Shaping a nanobody against a PB1 domain-containing protein

The target was a PB1 domain-containing protein from Gongylonema pulchrum: MTMTTDASSSCIGIKWNHFGLFRRFQIPLSDAPERDIYKELLAKISTSVPDFSGRLAWKDEDGDMICFSSADEMRAAIAMCGDRLFRIHTIKGQHYLG

The starting binder was a nanobody of 113 residues: QVQLQESGGGLVQAGGSLRLSCAASGNTSDINLGGWYRQAPGKEREFVAAILYSGSTYYADSVKGRFTISRDNAKNTVYLQMNSLKPEDTAVYYCASGVPRYWGQGTQVTVSS

Predicted structure:
């Protein structure tokens, strides 16, 4: 398949807080509703942390950490933030200590 | 490019209802990820409601149970049905799509007590 123009102009910026180590990158938010943007996020994360197994969360307006683990949940979070920068955090599962 | 045009705003008494529409034109695939936001004078823009490609809907806590977002894909239009309106719902309402990447110009909703 030949890549065409303009998909890159529809990007969401990601600011990822991995236990206090921040990285920024972009993920295309193209018009193809079948694209799994969550799997694309995990692929970008894997370039920095190859065996990543943490949970991902975003902070809502109440300051609560809200987990997401699907494209639908990720798109909902982006919409609720209403911002071109989507801020996410790795959180430890409660069972990491157990 | 996508052009978004809101309509349906106006003045209404508390307890009343309004239906906002957001019609998209141009390259319209992004309207399937539609959202409504609002901004009152002197305040930051806040999220109101979203409808995703899947048809799933999400609402701000302040509007849950009173507002309903829906979509008509044949018309490339997203709707916000606003019931039981309160003075604190007074704001300019914006539709947006994409990331959001595209914004409408806004429609004023004024709720008098």
């Amino acid at each position: 398949m030949t890549m065409t123009t303009d998909a890159s102009s529809s990007c969401i910026g990601i600011k990822w807080n991995h236990f206090g180590l921040f990285r920024r990158f972009q993920i295309p938010l193209s018009d193809a509703p079948e694209r799994d943007i969550y799997k694309e996020l995990l692929a970008k994360i894997s370039t920095s942390v190859p065996d990543f197994s943490g949970r991902l969360a975003w902070k809502d307006e109440d300051g609560d950490m809200i987990c997401f683990s699907s494209a639908d949940e990720m798109r909902a979070a982006i919409a609720m933030c209403g911002d071109r920068l989507f801020r996410i955090h790795t959180i430890k599962g409660q069972h990491y200590l157990g | 490019q996508v052009q978004l045009q809101e309509s349906g705003g106006g003045l209404v008494q508390a307890g009343g209802s309004l239906r906002l529409s957001c019609a998209a034109s141009g390259n319209t695939s992004d309207i399937n990820l539609g959202g409504w936001y609002r901004q009152a004078p002197g305040k930051e823009r806040e999220f109101v409601a979203a409808i995703l490609y899947s048809g799933s809907t999400y609402y701000a806590d302040s509007v849950k149970g009173r507002f309903t977002i829906s979509r008509d894909n044949a018309k490339n239009t997203v709707y916000l049905q606003m019931n039981s309106l309160k003075p604190e719902d007074t704001a300019v309402y914006y539709c947006a799509s994409g990331v959001p990447r595209y914004w409408g110009q806004g429609t004023q909703v004024t709720v008098s007590s």

Residues are numbered sequentially along each chain, not by an antibody scheme. Nothing here was measured: every structure and outcome is a prediction.

The site centred on a target helix carrying Asp72, Arg75, Ala76, Ala79 and Met80, with loops at Leu29 to Arg35 and Gly82 to Arg84. The binder's framework residue Phe47 lay against Ala79 and Met80, while its Tyr37 hydrogen-bonded to the Ala79 backbone. CDR2 covered the helix, and CDR3 reached the target's Ile12, Leu29 and Gly82. Each candidate carried replacements in the best binder so far, the template, and was compared with it.

The first candidate, A50E with S54V in CDR2, scored far below the template. Binder Ala50 had grazed the target's Ala79, and Ser54 had hydrogen-bonded to target Asp72. No reliable pose emerged for the variant. Crowding a charge against a nonpolar surface could have been costly, as could removing the hydroxyl.

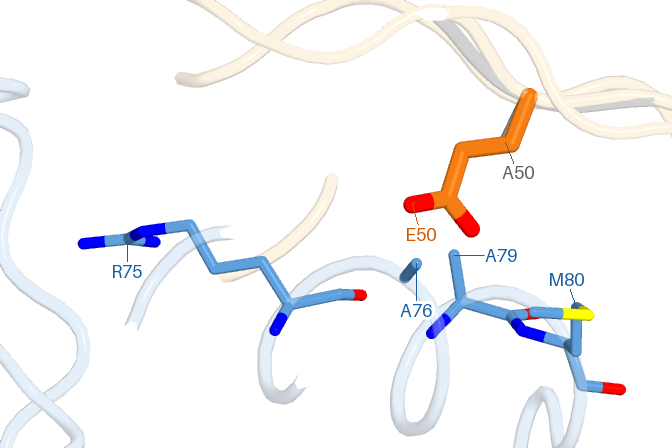
A50E overlaid on the earlier pose near target Ala76, Ala79 and Met80, with the old side chain gray, the new orange and the target blue. Here and below, any dashes link polar atoms that lie close in one sampled model; the description keeps to bonds found in a majority of the models.

Next came S56T, V99L and P100L, which were predicted to improve binding greatly. In CDR3, Val99 had touched target Ile12 and Leu29; leucine there met Leu29 and Arg75. Pro100 had reached only target Gly82, whereas Leu100 also lay against Ile78, Asp83 and Arg84. Thr56 in CDR2 made no lasting contact, and the binder's Asn32 and Leu33 gained hydrogen bonds to target Asp31. Broader hydrophobic packing was a plausible cause, though no replacement was isolated. This became the template.

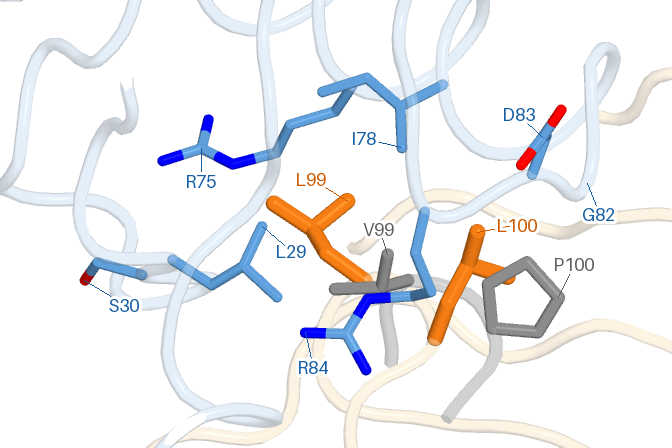
V99L and P100L among target Leu29, Arg75, Ile78 and Gly82 to Arg84.

N32M with L52N came out far behind in the prediction. Asn32 in CDR1 had hydrogen-bonded to target Asp31, and Leu52 in CDR2 had rested on target Asp72. The candidate could not be placed with confidence, so it was unclear whether losing the amide or the leucine mattered more.

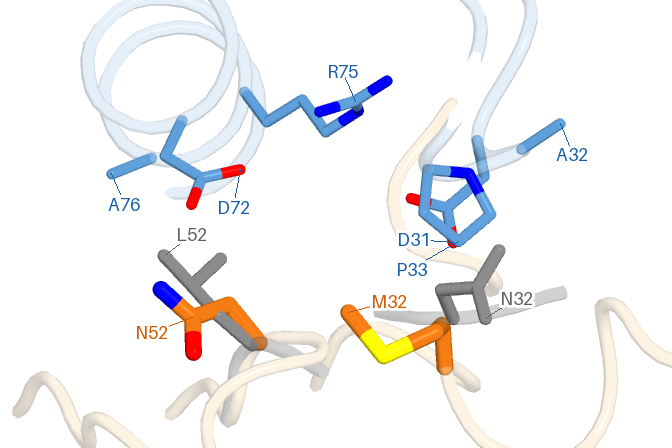
N32M and L52N overlaid on the earlier pose beside target Asp31, Pro33 and Asp72.

Three CDR1 replacements, D30S, N32D and G34I, left the prediction about level, and the template stayed. Ser30 gave up the aspartate's hydrogen bond to the backbone of target Ala32. Binder Asp32 exchanged its bonds to target Asp31 for a salt bridge with Arg75, but also sat near the like-charged Asp72. Position 34 stayed clear of the target. Attraction and repulsion may have cancelled.

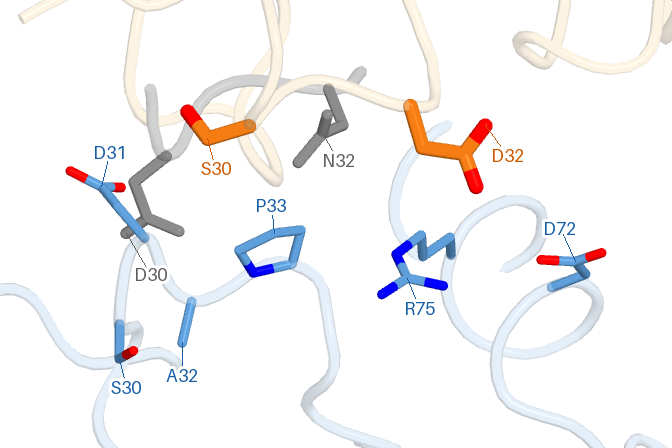
N32D and D30S near target Asp31, Asp72 and Arg75.

With N32Y and G98D, the predicted effect was positive. Gly98 in CDR3 had only brushed the target, but Asp98 formed a salt bridge with its Arg75. Tyr32 kept none of the asparagine's contacts. The pose moved, bringing binder Leu99 onto target Ile37 and taking binder Leu33 away from Asp31 and Arg75. The new charge pair seemed the likeliest benefit, and both replacements were carried forward.

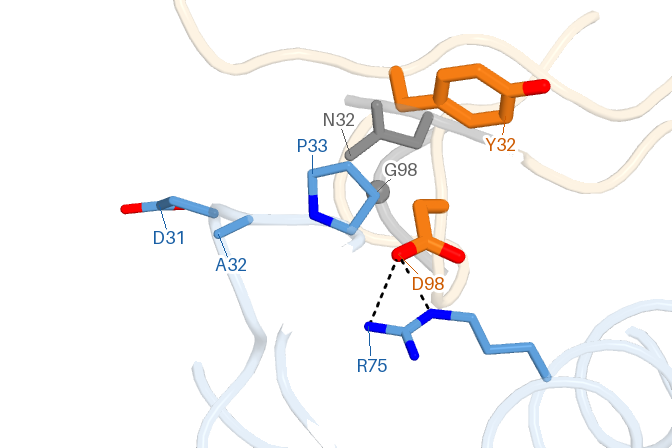
N32Y and G98D with target Asp31, Pro33 and Arg75.

The combination of Y53K, Y58V and R101Y was expected to hurt. In CDR2, Tyr53 had leaned on target Pro33, and lysine instead put a positive charge near Arg75. Val58 scarcely reached target Met80, where tyrosine had covered both it and Ala76. In CDR3, Tyr101 kept the arginine's contact with target Leu29 but traded Asp31 for Ser10. Repulsion and thinner packing could both have contributed.

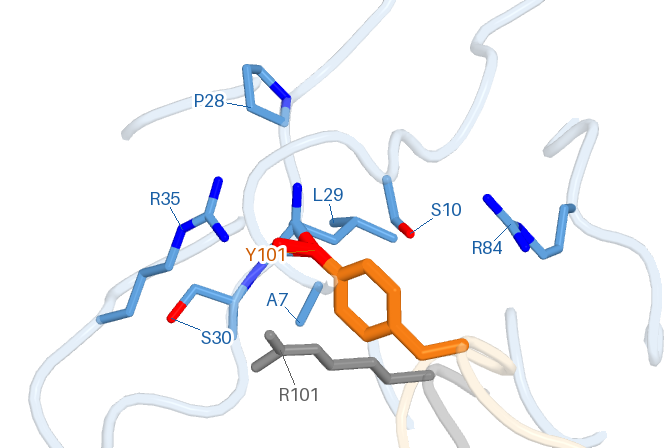
R101Y beside target Ser10 and Leu29.

D30K with L100N scored well below the template. Binder position 30 had hardly been engaged, and lysine found no stable partner. Asn100 hydrogen-bonded to the backbone of target Ile78 but surrendered the leucine's broad packing. As the binder shifted, its Asp98 lost target Arg75 and its Ser54 lost Asp72. One new hydrogen bond apparently could not make up for all that.

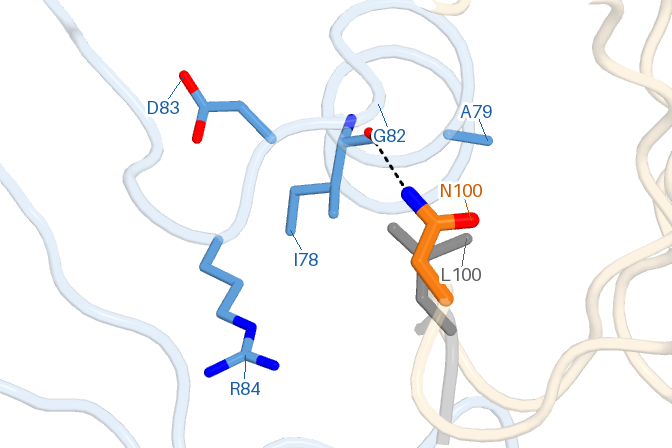
L100N near target Ile78 and Gly82 to Arg84.

L52V, Y58W and L99I together were predicted to impair binding severely. The shorter Val52 kept target Ala76 but no longer reached Asp72 or Arg75. Trp58 touched the same residues as tyrosine. Ile99 lay on target Leu29 instead of Ile12 and Ile37. All three remained hydrophobic, which suggested that reach and branching mattered too.

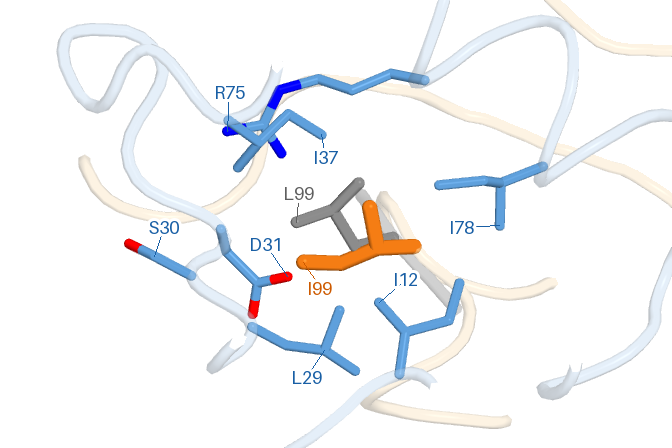
L99I near target Ile12, Leu29 and Ile37.

D30E with Y53S made no real difference to the prediction and was not kept. The longer Glu30 reached target Pro33, while Ser53 lost the tyrosine's contact with that same proline. Either this contact mattered little, or one replacement compensated for the other.

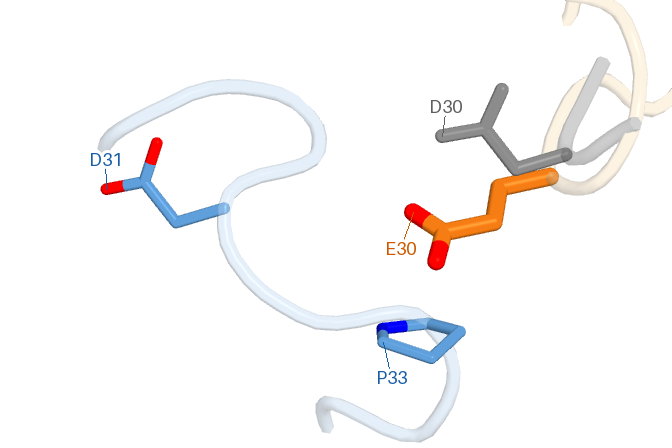
D30E beside target Asp31 and Pro33.

The candidate with D98G, L99I and L100P fell far behind in the prediction. Glycine removed the salt bridge to target Arg75, and proline again touched only Gly82. In the altered pose, Ile99 met target Leu29 and Ile78 and made a backbone hydrogen bond to Asp31, but left Ile12 and Ile37. The result fitted the idea that these CDR3 positions anchored the binder.

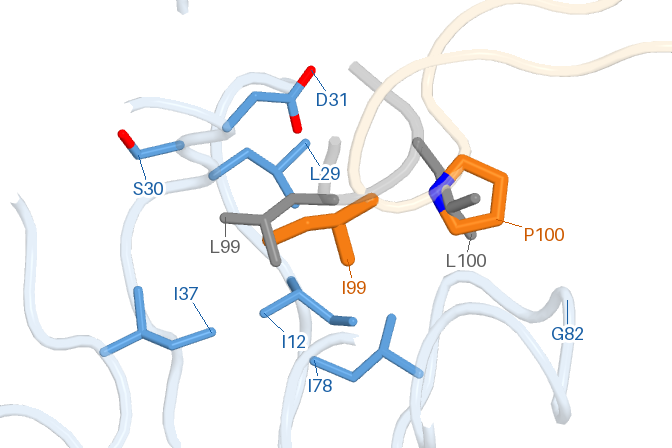
L99I and L100P among target Ile12, Leu29, Ile37, Ile78 and Gly82.

D30S and G34I, this time without N32D, were expected to help. Ser30 settled against target Asp31, which the aspartate had only skimmed, perhaps because a like charge was gone. Ile34 made no persistent target contact, so any effect it had was presumably indirect. Binder Tyr32 and Leu33 now packed against target Arg75, and Leu33 against Ala79 too, while Leu52 and Tyr53 lost contacts. This candidate became the template.

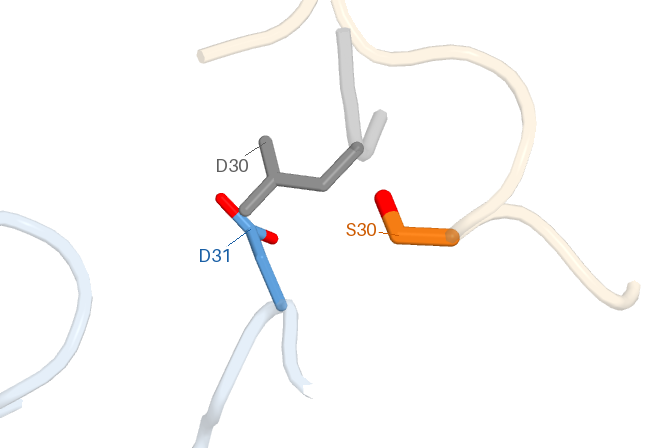
D30S next to target Asp31.

For L100A with R101A, the predicted effect was strongly negative. In the new template, Leu100 had covered target Gly82 to Arg84. Binder Arg101 had packed on target Leu29, hydrogen-bonded to the backbone of target Ser30 and formed a salt bridge with Asp31. The alanines kept none of this and the pose changed, probably because methyl groups could supply neither reach nor charge.

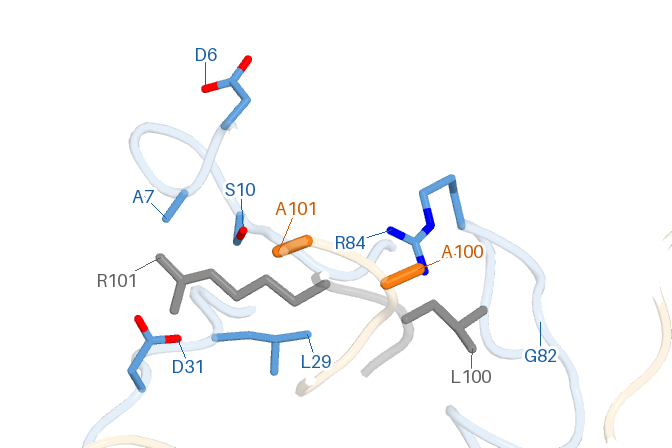
L100A and R101A with target Leu29, Asp31, Gly82 and Arg84.

L33F with Y58M also scored far below the template. Binder Leu33 had touched both Arg75 and Ala79 on the target helix, but phenylalanine kept only Ala79. Met58 preserved the tyrosine's partners, Ala76 and Met80. Elsewhere, binder Leu52 lost target Asp72 and Arg101 lost target Ser30. The rigid ring may have fitted poorly, although methionine could have shared the blame.

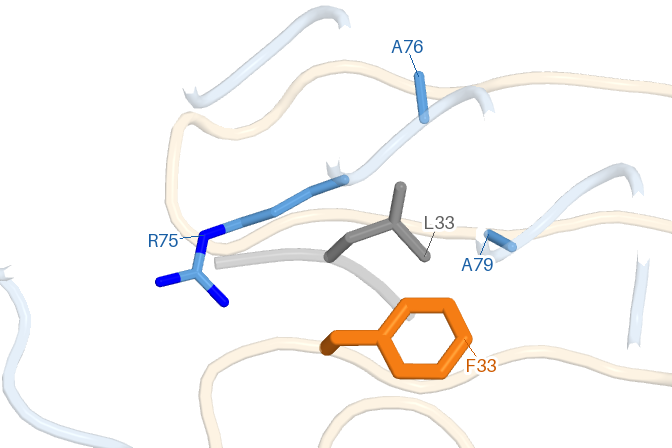
L33F against target Arg75, Ala76 and Ala79.

S30R with L100D was predicted to impair binding heavily. Binder Arg30 gained a salt bridge to target Asp31, but Asp100 held none of the leucine's contacts. The binder moved, and its Arg101 left target Leu29 and Ser30. A carboxylate was probably ill suited to a spot bordered by target Ile78 and Asp83.

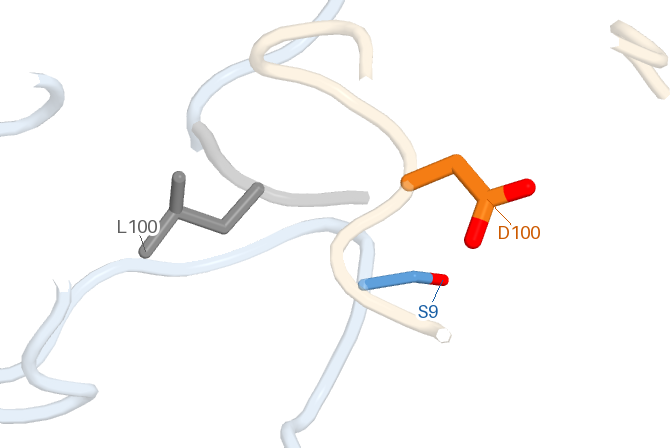
L100D near target Ser9, with the old binder overlaid on the new pose.

L33F returned with D98N, and the pair came out well behind in the prediction. Phe33 again lost target Arg75. Neutral Asn98 hydrogen-bonded to target Asp31 in place of the salt bridge with Arg75, and binder Arg101 let go of target Ser30. Weakening two holds on Arg75 was a reasonable explanation, even though binder Leu99 gained contact with it.

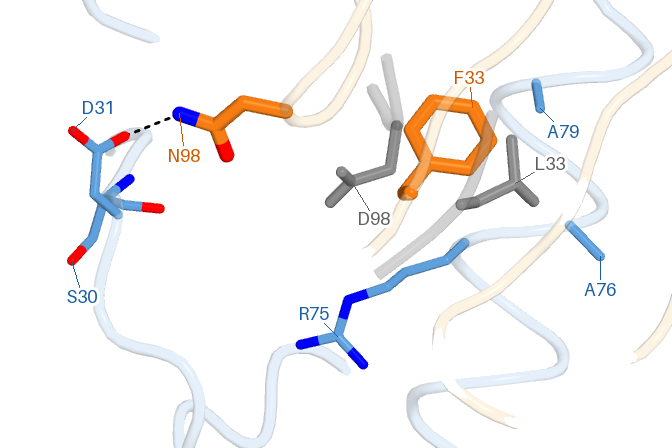
L33F and D98N near target Asp31, Arg75 and Ala79.

Y32F with R101K scored about level with the template, which was retained. Phe32 packed on target Arg75 as tyrosine had, suggesting that the hydroxyl was dispensable. Lys101 lost target Ser30 but kept Leu29 and the salt bridge with Asp31, so a long, positive side chain appeared sufficient.

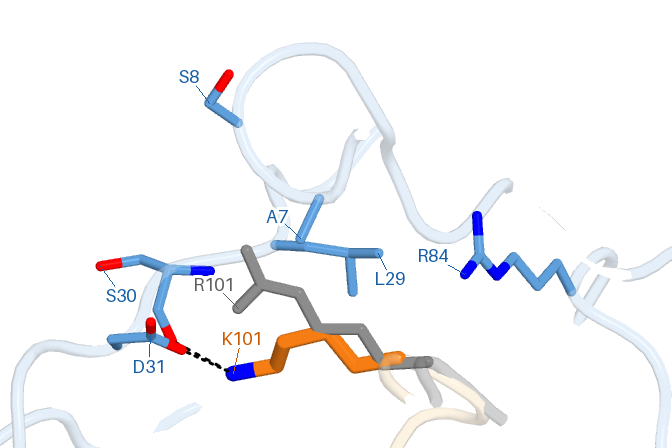
R101K beside target Leu29, Ser30 and Asp31.

The best design overall was the template that emerged from D30S and G34I, which also carried N32Y, S56T, G98D, V99L and P100L. It scored far above the starting nanobody, with a confidently predicted interface.

Its sequence was: QVQLQESGGGLVQAGGSLRLSCAASGNTSSIYLIGWYRQAPGKEREFVAAILYSGTTYYADSVKGRFTISRDNAKNTVYLQMNSLKPEDTAVYYCASDLLRYWGQGTQVTVSS

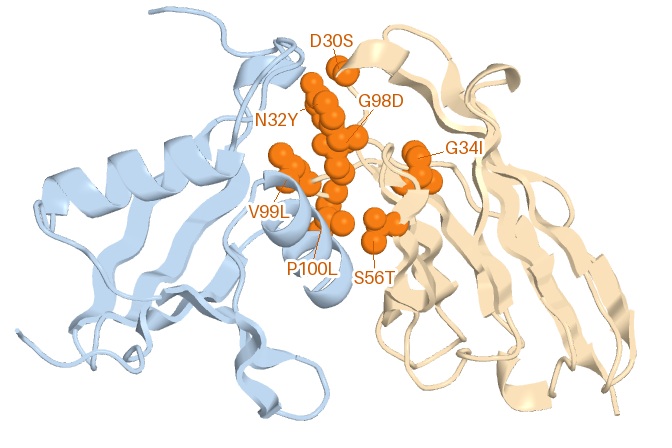
The final complex, with the target pale blue, the binder pale orange and the side chains that differ from the start as orange spheres.

What did this target want from a binder? Replacements always came in groups, so the lessons were inferences, but the predictions favored an interface carried by four CDR3 positions. These were aspartate at 98 for target Arg75, leucine at 99 for Ile12, Leu29 and Ile37, leucine at 100 for Gly82 to Arg84, and arginine or lysine at 101 for Asp31. In CDR1 they favored serine at 30, an aromatic ring at 32 and leucine at 33, the last two against target Arg75, with isoleucine accompanying them at 34. Binder Leu52 and Tyr58 covered the helix, supported by the untested framework residues Tyr37 and Phe47.

The predictions disfavored candidates with proline, alanine or a polar residue at binder position 100, isoleucine at 99, phenylalanine at 33, or no negative charge at 98. Those that shortened Leu52, replaced Tyr58, or put glutamate at 50 or lysine at 53 also fell behind.